# Substitutions in a nanobody against an SGF29 domain protein

The target is an SGF29 C-terminal domain-containing protein from Ochrophyta, possibly just one domain of it.

Target sequence: MPLPPSPTPPPHLSAGDQVAIMLSPTSPTEWILAKVLSYNPDLQMYRIADEDPDLPNKTYNLPTPQVHLLNLAPHQIQKNDLIHAVYPDTTSFYSAKVICMRKVGGGNVVYVHFKDDQDEMGVTHEKPVLLKHVKKM

Starting nanobody: QVQLQESGGGLVQAGGSLRLSCAASGTTSNIFFTGWYRQAPGKERELVAGIYSDGSAVYADSVKSRFTISRDNAKNTVYLQMNSLKPEDTAVYYCAAVKNPSSFKGYWGQGTQVTVSS

Structure prediction before any mutation:
Amino acid sequence: MPLPPSPTPPPHLSAGDQVAIMLSPTSPTEWILAKVLSYNPDLQMYRIADEDPDLPNKTYNLPTPQVHLLNLAPHQIQKNDLIHAVYPDTTSFYSAKVICMRKVGGGNVVYVHFKDDQDEMGVTHEKPVLLKHVKKM
Amino acid sequence: QVQLQESGGGLVQAGGSLRLSCAASGTTSNIFFTGWYRQAPGKERELVAGIYSDGSAVYADSVKSRFTISRDNAKNTVYLQMNSLKPEDTAVYYCAAVKNPSSFKGYWGQGTQVTVSS
């Protein structure tokens, strides 16, 4: 029996591309930064490497709904957008609001206020994140 | 070897419900994931819902809250309950079983047609 016809494969990711992944379907708001190792187009499943340096050999096999492309273009976000972004010095995504975006060096940097990120004086400071580490909600 | 047989497709009015079945036979003990996929004419095949061996499930955004995947281990059968059907759900639906996550060995059924009329 031939496999069902598969028209155009979905936009593919290359090995090494960064993605956001949902490790547990029961925690659908929890996303982490990871790296694509390979993709099976017939099954629409990815093999993924964790980017946490404390877990250097941890890999996952995840279907496409648990893998989110990190491919935003600058025109796709605006001031006051609600997004998920990687908190500085971590590999985890957290809720944030966009303040502005600037081109710094050769890349786009988004300045955000992370939810619940007030200091001891009650002030929420802008944090810089790379556009490639931002996903829409 | 795993053999899969889909059933339960047919013609249904928008707003209606259908339940698809994917019965598995053969060497089924090392299946870690079973998925329902659909392909409409001229469209890419898409994963609609999947269920892991531990019972946890994942859904495409387009069917979330309307479709429910479940498994009856005694019958080696995975079900897709499809509620609130829309004409855009019209497609051939396939099930696939995935063995051994390291090798991504997949086994496919032959498909069942679902047609949702307005």

The site centres on two stretches of strand and loop in the target, Ser38 to Arg47 and Asn61 to Gln66, flanked by the Pro25 loop and the proline-rich N-terminus. The nanobody meets it with all three CDR loops and part of its framework. Numbering is sequential along each chain, with no antibody scheme.

All structures and binding effects here are computed, not measured. Each round alters the template, meaning the best design so far.

## Round 1: A96F/F104L

What happens when CDR3 gains a ring at position 96 and gives one up at 104?

Result: The predicted effect is strongly negative. In the template, Ala96 grazes target Leu43, while Phe104 lies against target Asn40, Met45, Tyr46 and Asn61. The variant cannot be placed reliably, and the two substitutions cannot be judged separately.

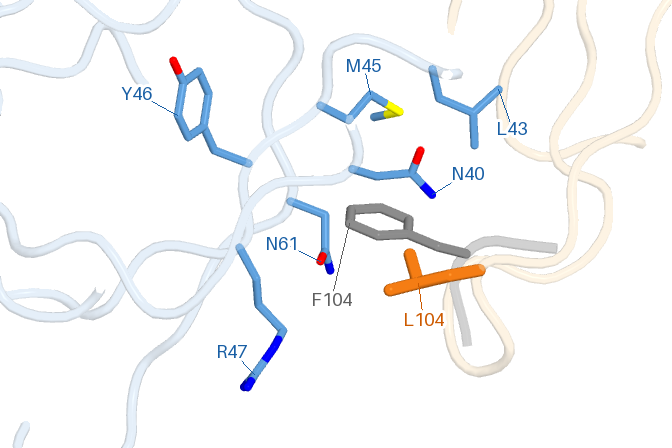
F104L, laid onto the template's pose, near target Asn40, Leu43, Met45, Tyr46, Arg47 and Asn61, with the old side chain gray, the new one orange and target residues blue. Dashes in these pictures mark polar contacts in a single prediction; a bond that most other predictions lack is treated as absent in the text.

## Round 2: F33Y

Does adding a hydroxyl to Phe33 in CDR1 matter?

Result: The variant is predicted to bind better and becomes the template. Both rings rest on target Pro63, a favorable kind of pairing, while the nanobody's Leu47 loses contact with that proline. No new hydrogen bond appears, so the contacts leave the gain unexplained.

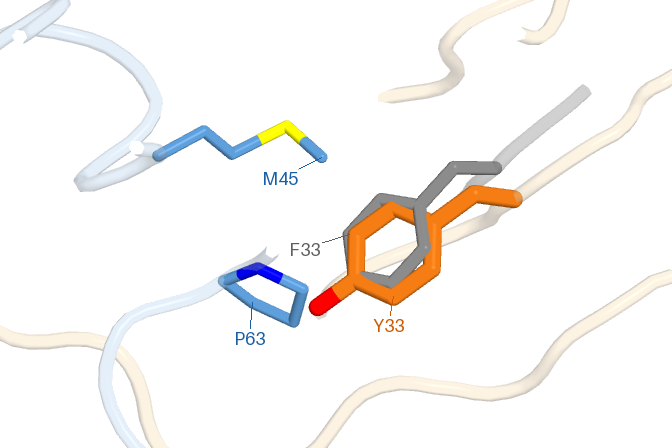
F33Y with target Met45 and Pro63.

## Round 3: Y59Q

How does the design respond to glutamine in place of CDR2's Tyr59?

Result: Predicted binding is about the same, and the template stays. Either residue only brushes target Pro65, which suggests that the ring contributes little to the interface.

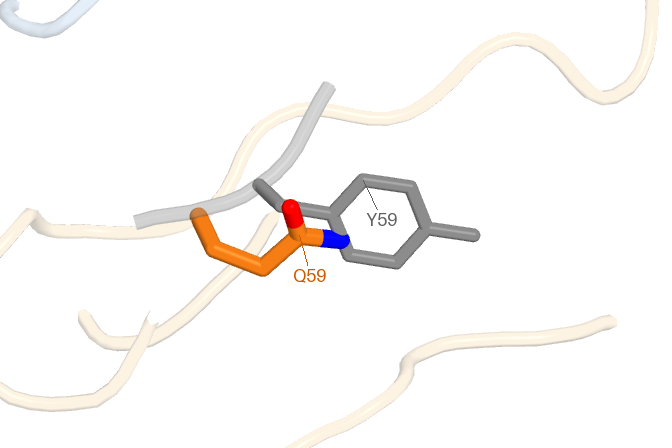
Y59Q, with no target residue close enough to draw.

## Round 4: Y52R

What if Tyr52 in CDR2 becomes a long, positively charged arginine?

Result: This is a predicted loss. Tyrosine sits against target Pro25 and Gln66 and hydrogen-bonds to the latter. Arginine instead bonds to the backbone of target Leu23, apparently too little to replace the ring's packing and polar contact.

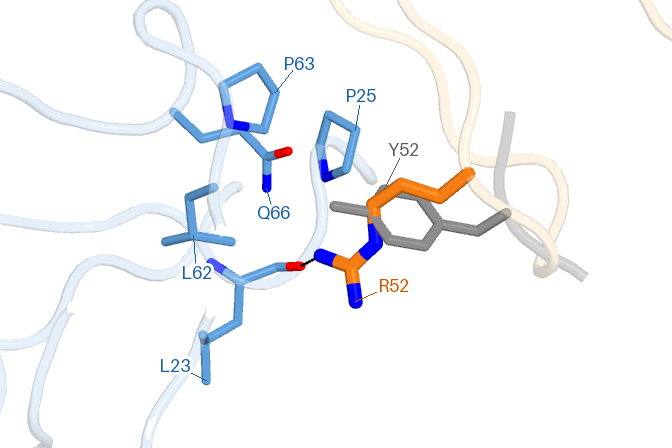
Y52R with target Leu23, Pro25, Leu62, Pro63 and Gln66.

## Round 5: Y52E/V58K

How does CDR2 fare with a pair of opposite charges?

Result: The variant is predicted to bind far worse. The template's Tyr52 and Val58 both cover target Pro25 and Gln66, and Val58 also reaches Pro65. Charged side chains probably suit these prolines poorly, but there is no dependable model of the new contacts.

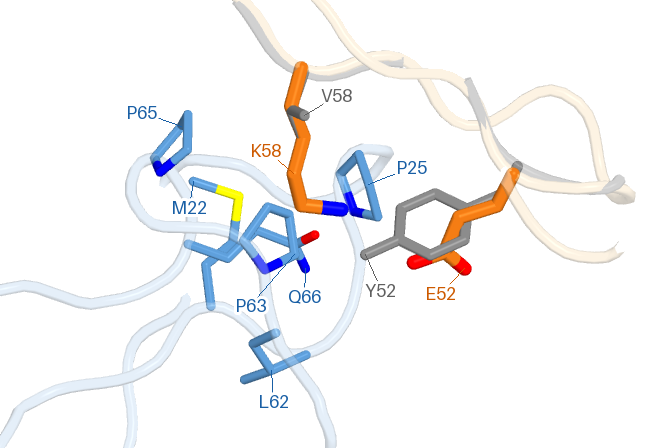
Y52E/V58K, laid onto the template's pose, near target Met22, Pro25, Leu62, Pro63, Pro65 and Gln66.

## Round 6: A96V

What does valine do in place of Ala96, at the base of CDR3?

Result: The predicted loss is large. Alanine has only marginal contact with target Leu43, and the variant's position on the target is uncertain. Position 96 may lack room for a bigger side chain, which would also fit round 1.

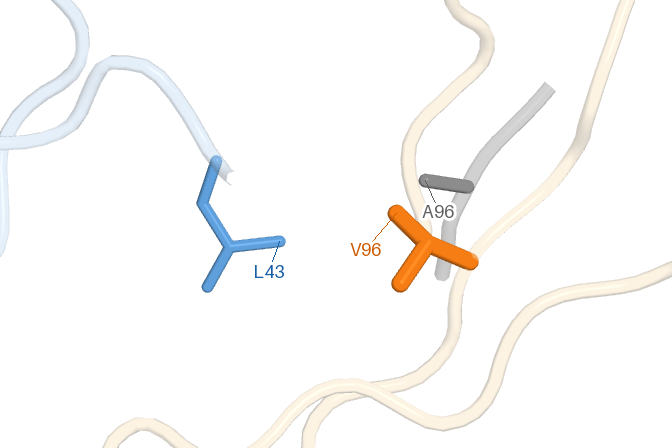
A96V beside target Leu43.

## Round 7: S56H

What follows from replacing CDR2's small Ser56 with histidine?

Result: The predicted effect is negative. Both residues lean on target Pro25, and the nanobody's Tyr52 even gains a hydrogen bond to the backbone of target Asn61. These contacts do not account for the loss.

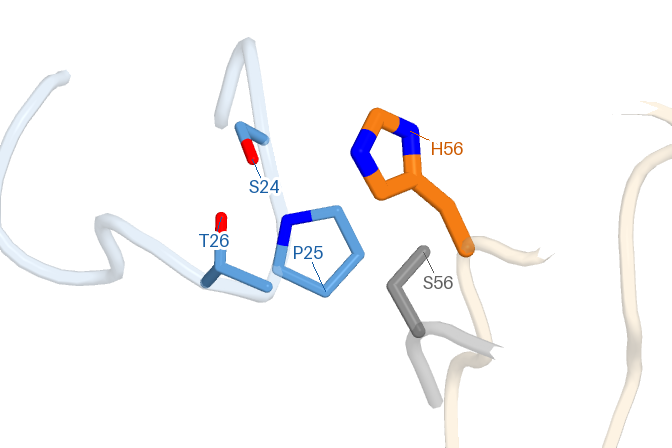
S56H with target Ser24, Pro25 and Thr26.

## Round 8: Y59H

Does histidine at CDR2 position 59 make a difference?

Result: The predicted effect is neutral, so Tyr59 remains. Like tyrosine and glutamine, histidine just skims target Pro65, consistent with a tolerant position at the edge of the interface.

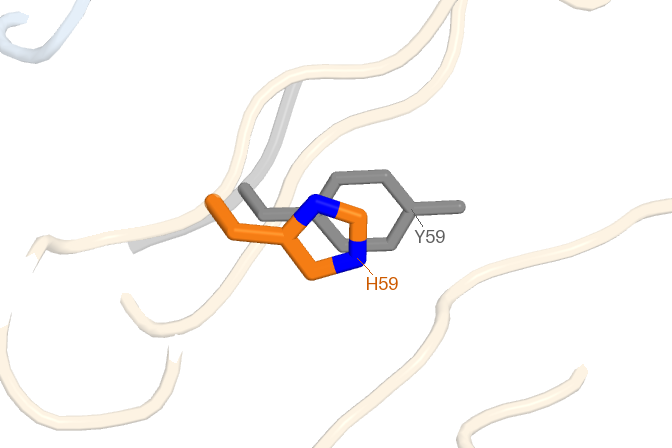
Y59H, with no target residue near enough to show.

## Round 9: A57Y/V58Y

What do two adjacent tyrosines bring to CDR2?

Result: The design is predicted to bind worse. Ala57 hardly reaches target Pro25, and Tyr57 only grazes Pro25 and Thr26. Tyr58 keeps target Gln66 but exchanges valine's contacts with Pro25 and Pro65 for Pro63.

Other nanobody contacts shift too. Tyr33 loses target Pro63, Leu47 switches from target Pro65 to Pro63, and Phe32 gains target Asn61. Tyr52 gains target Met45 but loses its hydrogen bond to Gln66. The added bulk seems to disturb the wider fit.

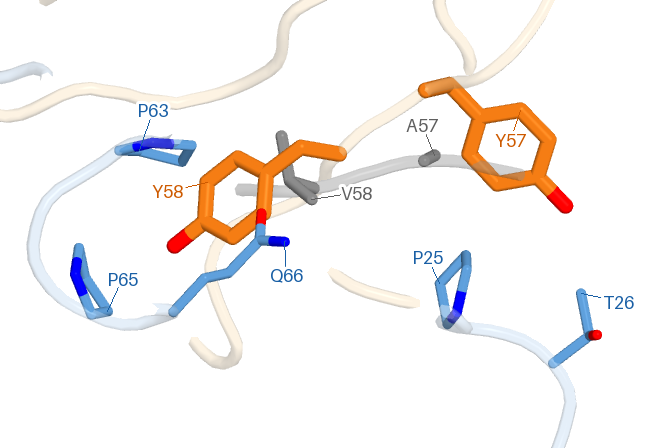
A57Y/V58Y with target Pro25, Thr26, Pro63, Pro65 and Gln66.

## Round 10: V58N/Y59F

What if CDR2's Val58 turns polar while Tyr59 drops its hydroxyl?

Result: A large predicted loss follows, with no trustworthy binding geometry. Valine had packed against target Pro25, Pro65 and Gln66, whereas Tyr59 only brushed Pro65. Since position 59 tolerates other residues, Asn58 is the likelier cause, though it is not tested alone.

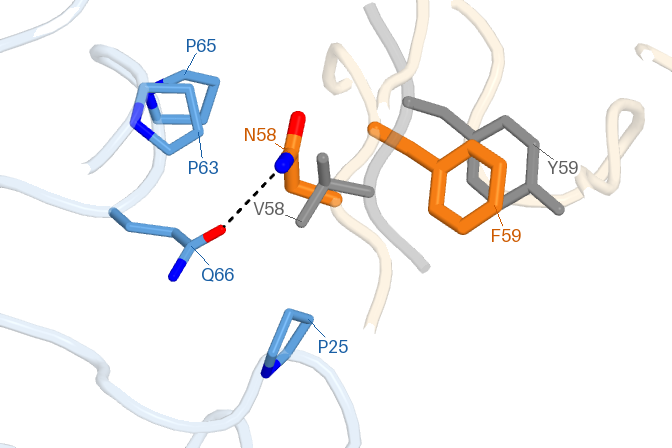
V58N/Y59F with target Pro25, Pro63, Pro65 and Gln66.

## Round 11: S56E/V58N

How does the same asparagine fare alongside glutamate at CDR2 position 56?

Result: Again the predicted effect is strongly negative. Ser56 and Val58 both touch target Pro25 in the template, but their replacements cannot be located with confidence. The shared V58N suggests that this patch needs a nonpolar partner, although glutamate may contribute to the loss.

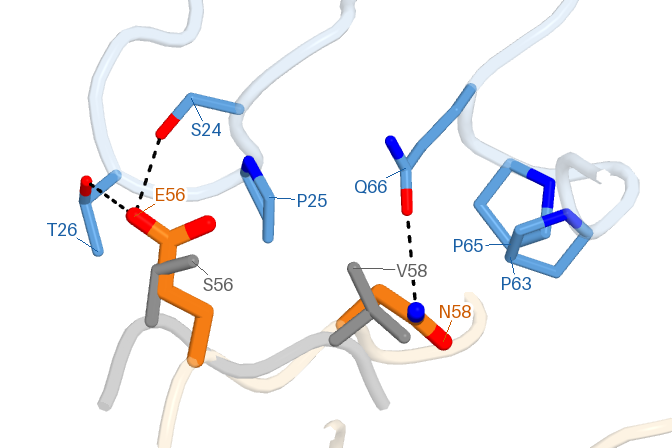
S56E/V58N with target Ser24, Pro25, Thr26, Pro63, Pro65 and Gln66.

## Round 12: Y33S

What happens when CDR1 position 33 keeps a hydroxyl but has no ring?

Result: The nanobody is predicted to bind much worse, and no convincing complex emerges. Tyr33 rests on target Pro63, which serine is probably too short to cover. Taken with round 2, this suggests that the hydroxyl helps when an aromatic ring carries it.

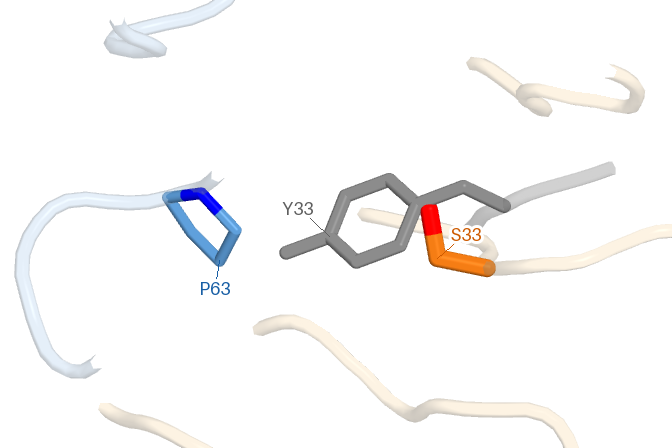
Y33S beside target Pro63.

## Round 13: F32W

What comes of enlarging Phe32 in CDR1 to tryptophan?

Result: This is a predicted gain, and F32W joins F33Y in the template. Phenylalanine has no consistent target contact, whereas tryptophan meets target Met45 and Asn61. The nanobody's Ser103 also gains a backbone hydrogen bond to that asparagine. The larger ring plausibly spans a gap that phenylalanine leaves open.

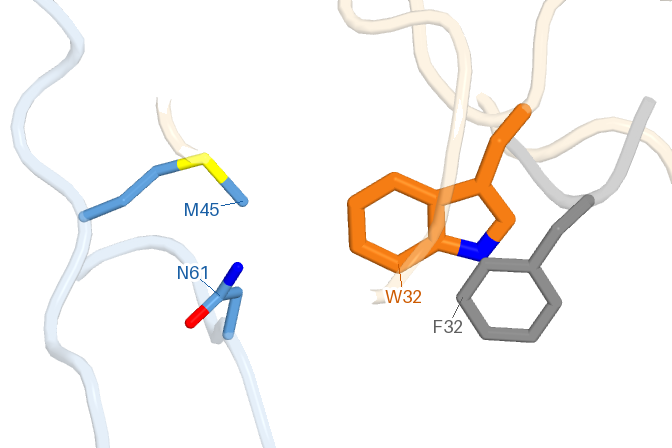
F32W with target Met45 and Asn61.

## Round 14: Y52W

What comes of enlarging Tyr52 in CDR2 to tryptophan?

Result: The predicted loss is large. Tryptophan settles on target Pro63, giving up tyrosine's contacts with Pro25 and Gln66, including the hydrogen bond. The nanobody's Trp32 also loses target Met45. Aromatic character alone appears insufficient here, with tyrosine's shape and hydroxyl likely to matter.

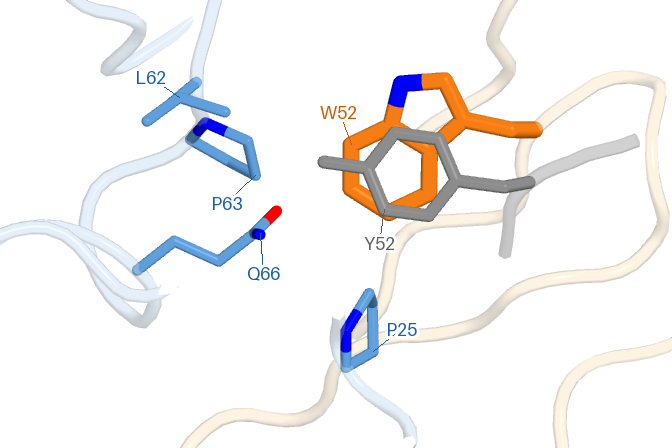
Y52W with target Pro25, Leu62, Pro63 and Gln66.

## Round 15: S102D/S103D

How does CDR3 respond when two serines become negatively charged aspartates?

Result: The predicted effect is positive, and both enter the template. Ser102 only skims target Arg47 and Asn61, while Asp102 makes a backbone hydrogen bond to Arg47. Position 103 keeps its backbone bond to target Asn61, and the nanobody's Phe104 extends its packing to target Ser38 and Tyr39. Negative charge near the arginine may help seat the loop, but neither substitution can be credited alone.

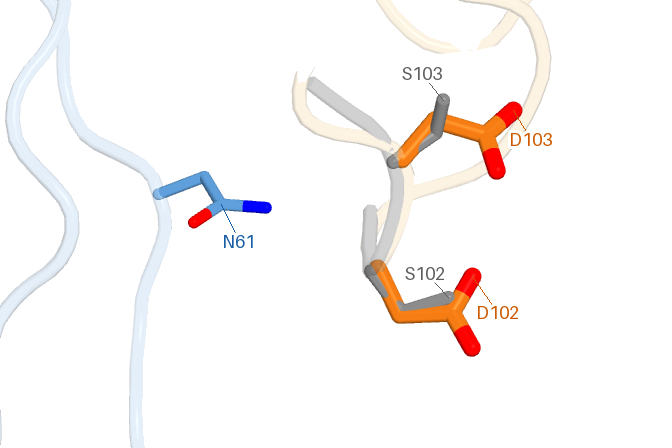
S102D/S103D beside target Asn61.

## Round 16: F104T

What if CDR3's Phe104 becomes a small, polar threonine?

Result: Predicted binding is essentially unchanged, and the template keeps phenylalanine. Threonine retains the backbone hydrogen bond to target Asn40 but sheds the ring's packing against Ser38, Tyr39, Asn40, Met45, Tyr46, Arg47 and Asn61. The nanobody's Asp103 also loses its bond to target Asn61. The contacts do not explain why this costs so little, a reminder that a residue touching much of the site may still be replaceable.

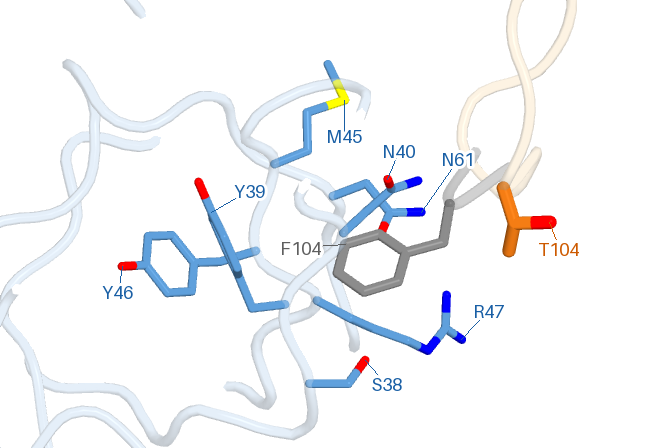
F104T with target Ser38, Tyr39, Asn40, Met45, Tyr46, Arg47 and Asn61.

## Round 17: Y52A/D102E

What is the effect of shortening Tyr52 in CDR2 while lengthening Asp102 in CDR3?

Result: The variant is predicted to bind worse. Ala52 retains none of tyrosine's hold on target Pro25 and Gln66. Glu102 loses the backbone bond to target Arg47 and only grazes it and Asn61. Elsewhere in the nanobody, Asp103 loses its bond to target Asn61 and Phe104 leaves target Ser38 and Tyr39, though Val58 gains target Pro63. Both loops give up contacts, so either substitution could be responsible.

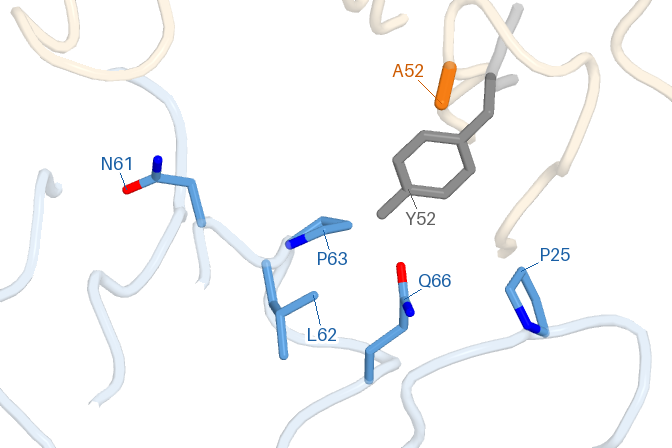
Y52A with target Pro25, Asn61, Leu62, Pro63 and Gln66.

## The final design: F32W/F33Y/S102D/S103D

The best design is the template from round 15. It is predicted to bind far better than the starting nanobody, and its interface is modelled with confidence.

Final sequence: QVQLQESGGGLVQAGGSLRLSCAASGTTSNIWYTGWYRQAPGKERELVAGIYSDGSAVYADSVKSRFTISRDNAKNTVYLQMNSLKPEDTAVYYCAAVKNPDDFKGYWGQGTQVTVSS

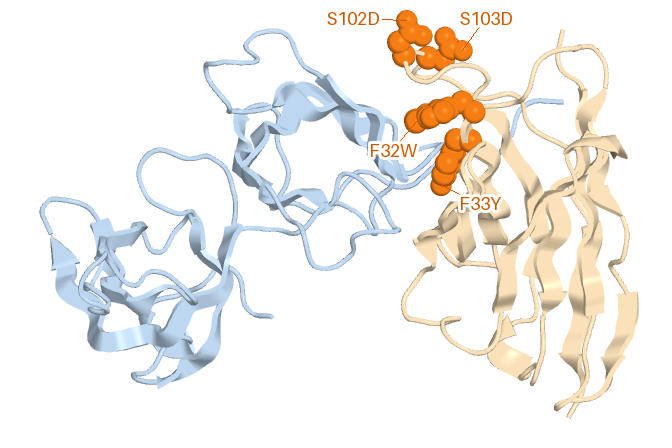
The whole final complex, with the target pale blue, the nanobody pale orange and side chains that differ from the start as orange spheres.

## What does this target want from a binder?

The predictions favor large aromatics in CDR1: tryptophan at 32 against target Asn61, and tyrosine at 33 against target Met45 and Pro63. In CDR2 they favor Tyr52, hydrogen-bonded to target Gln66, with small Ser56 beside target Pro25 and compact, nonpolar Val58 against target Pro25 and Pro65. In CDR3 they favor a small Ala96 and the Asp102/Asp103 pair, which makes backbone bonds to target Arg47 and Asn61.

The framework supplies further modelled contacts, though no round tests them. Its Tyr37 and Trp108 cover target Leu43, Arg45 forms a salt bridge with target Asp42, and Leu47 lies against target Pro65.

Nanobody position 59 accepts glutamine or histidine, and 104 accepts threonine, with little predicted change. The predictions argue against enlarging Ala96 or Ser56, removing the ring at 33, or replacing Tyr52. They also disfavor polar, charged or bulky residues at 58, although that evidence comes entirely from paired substitutions.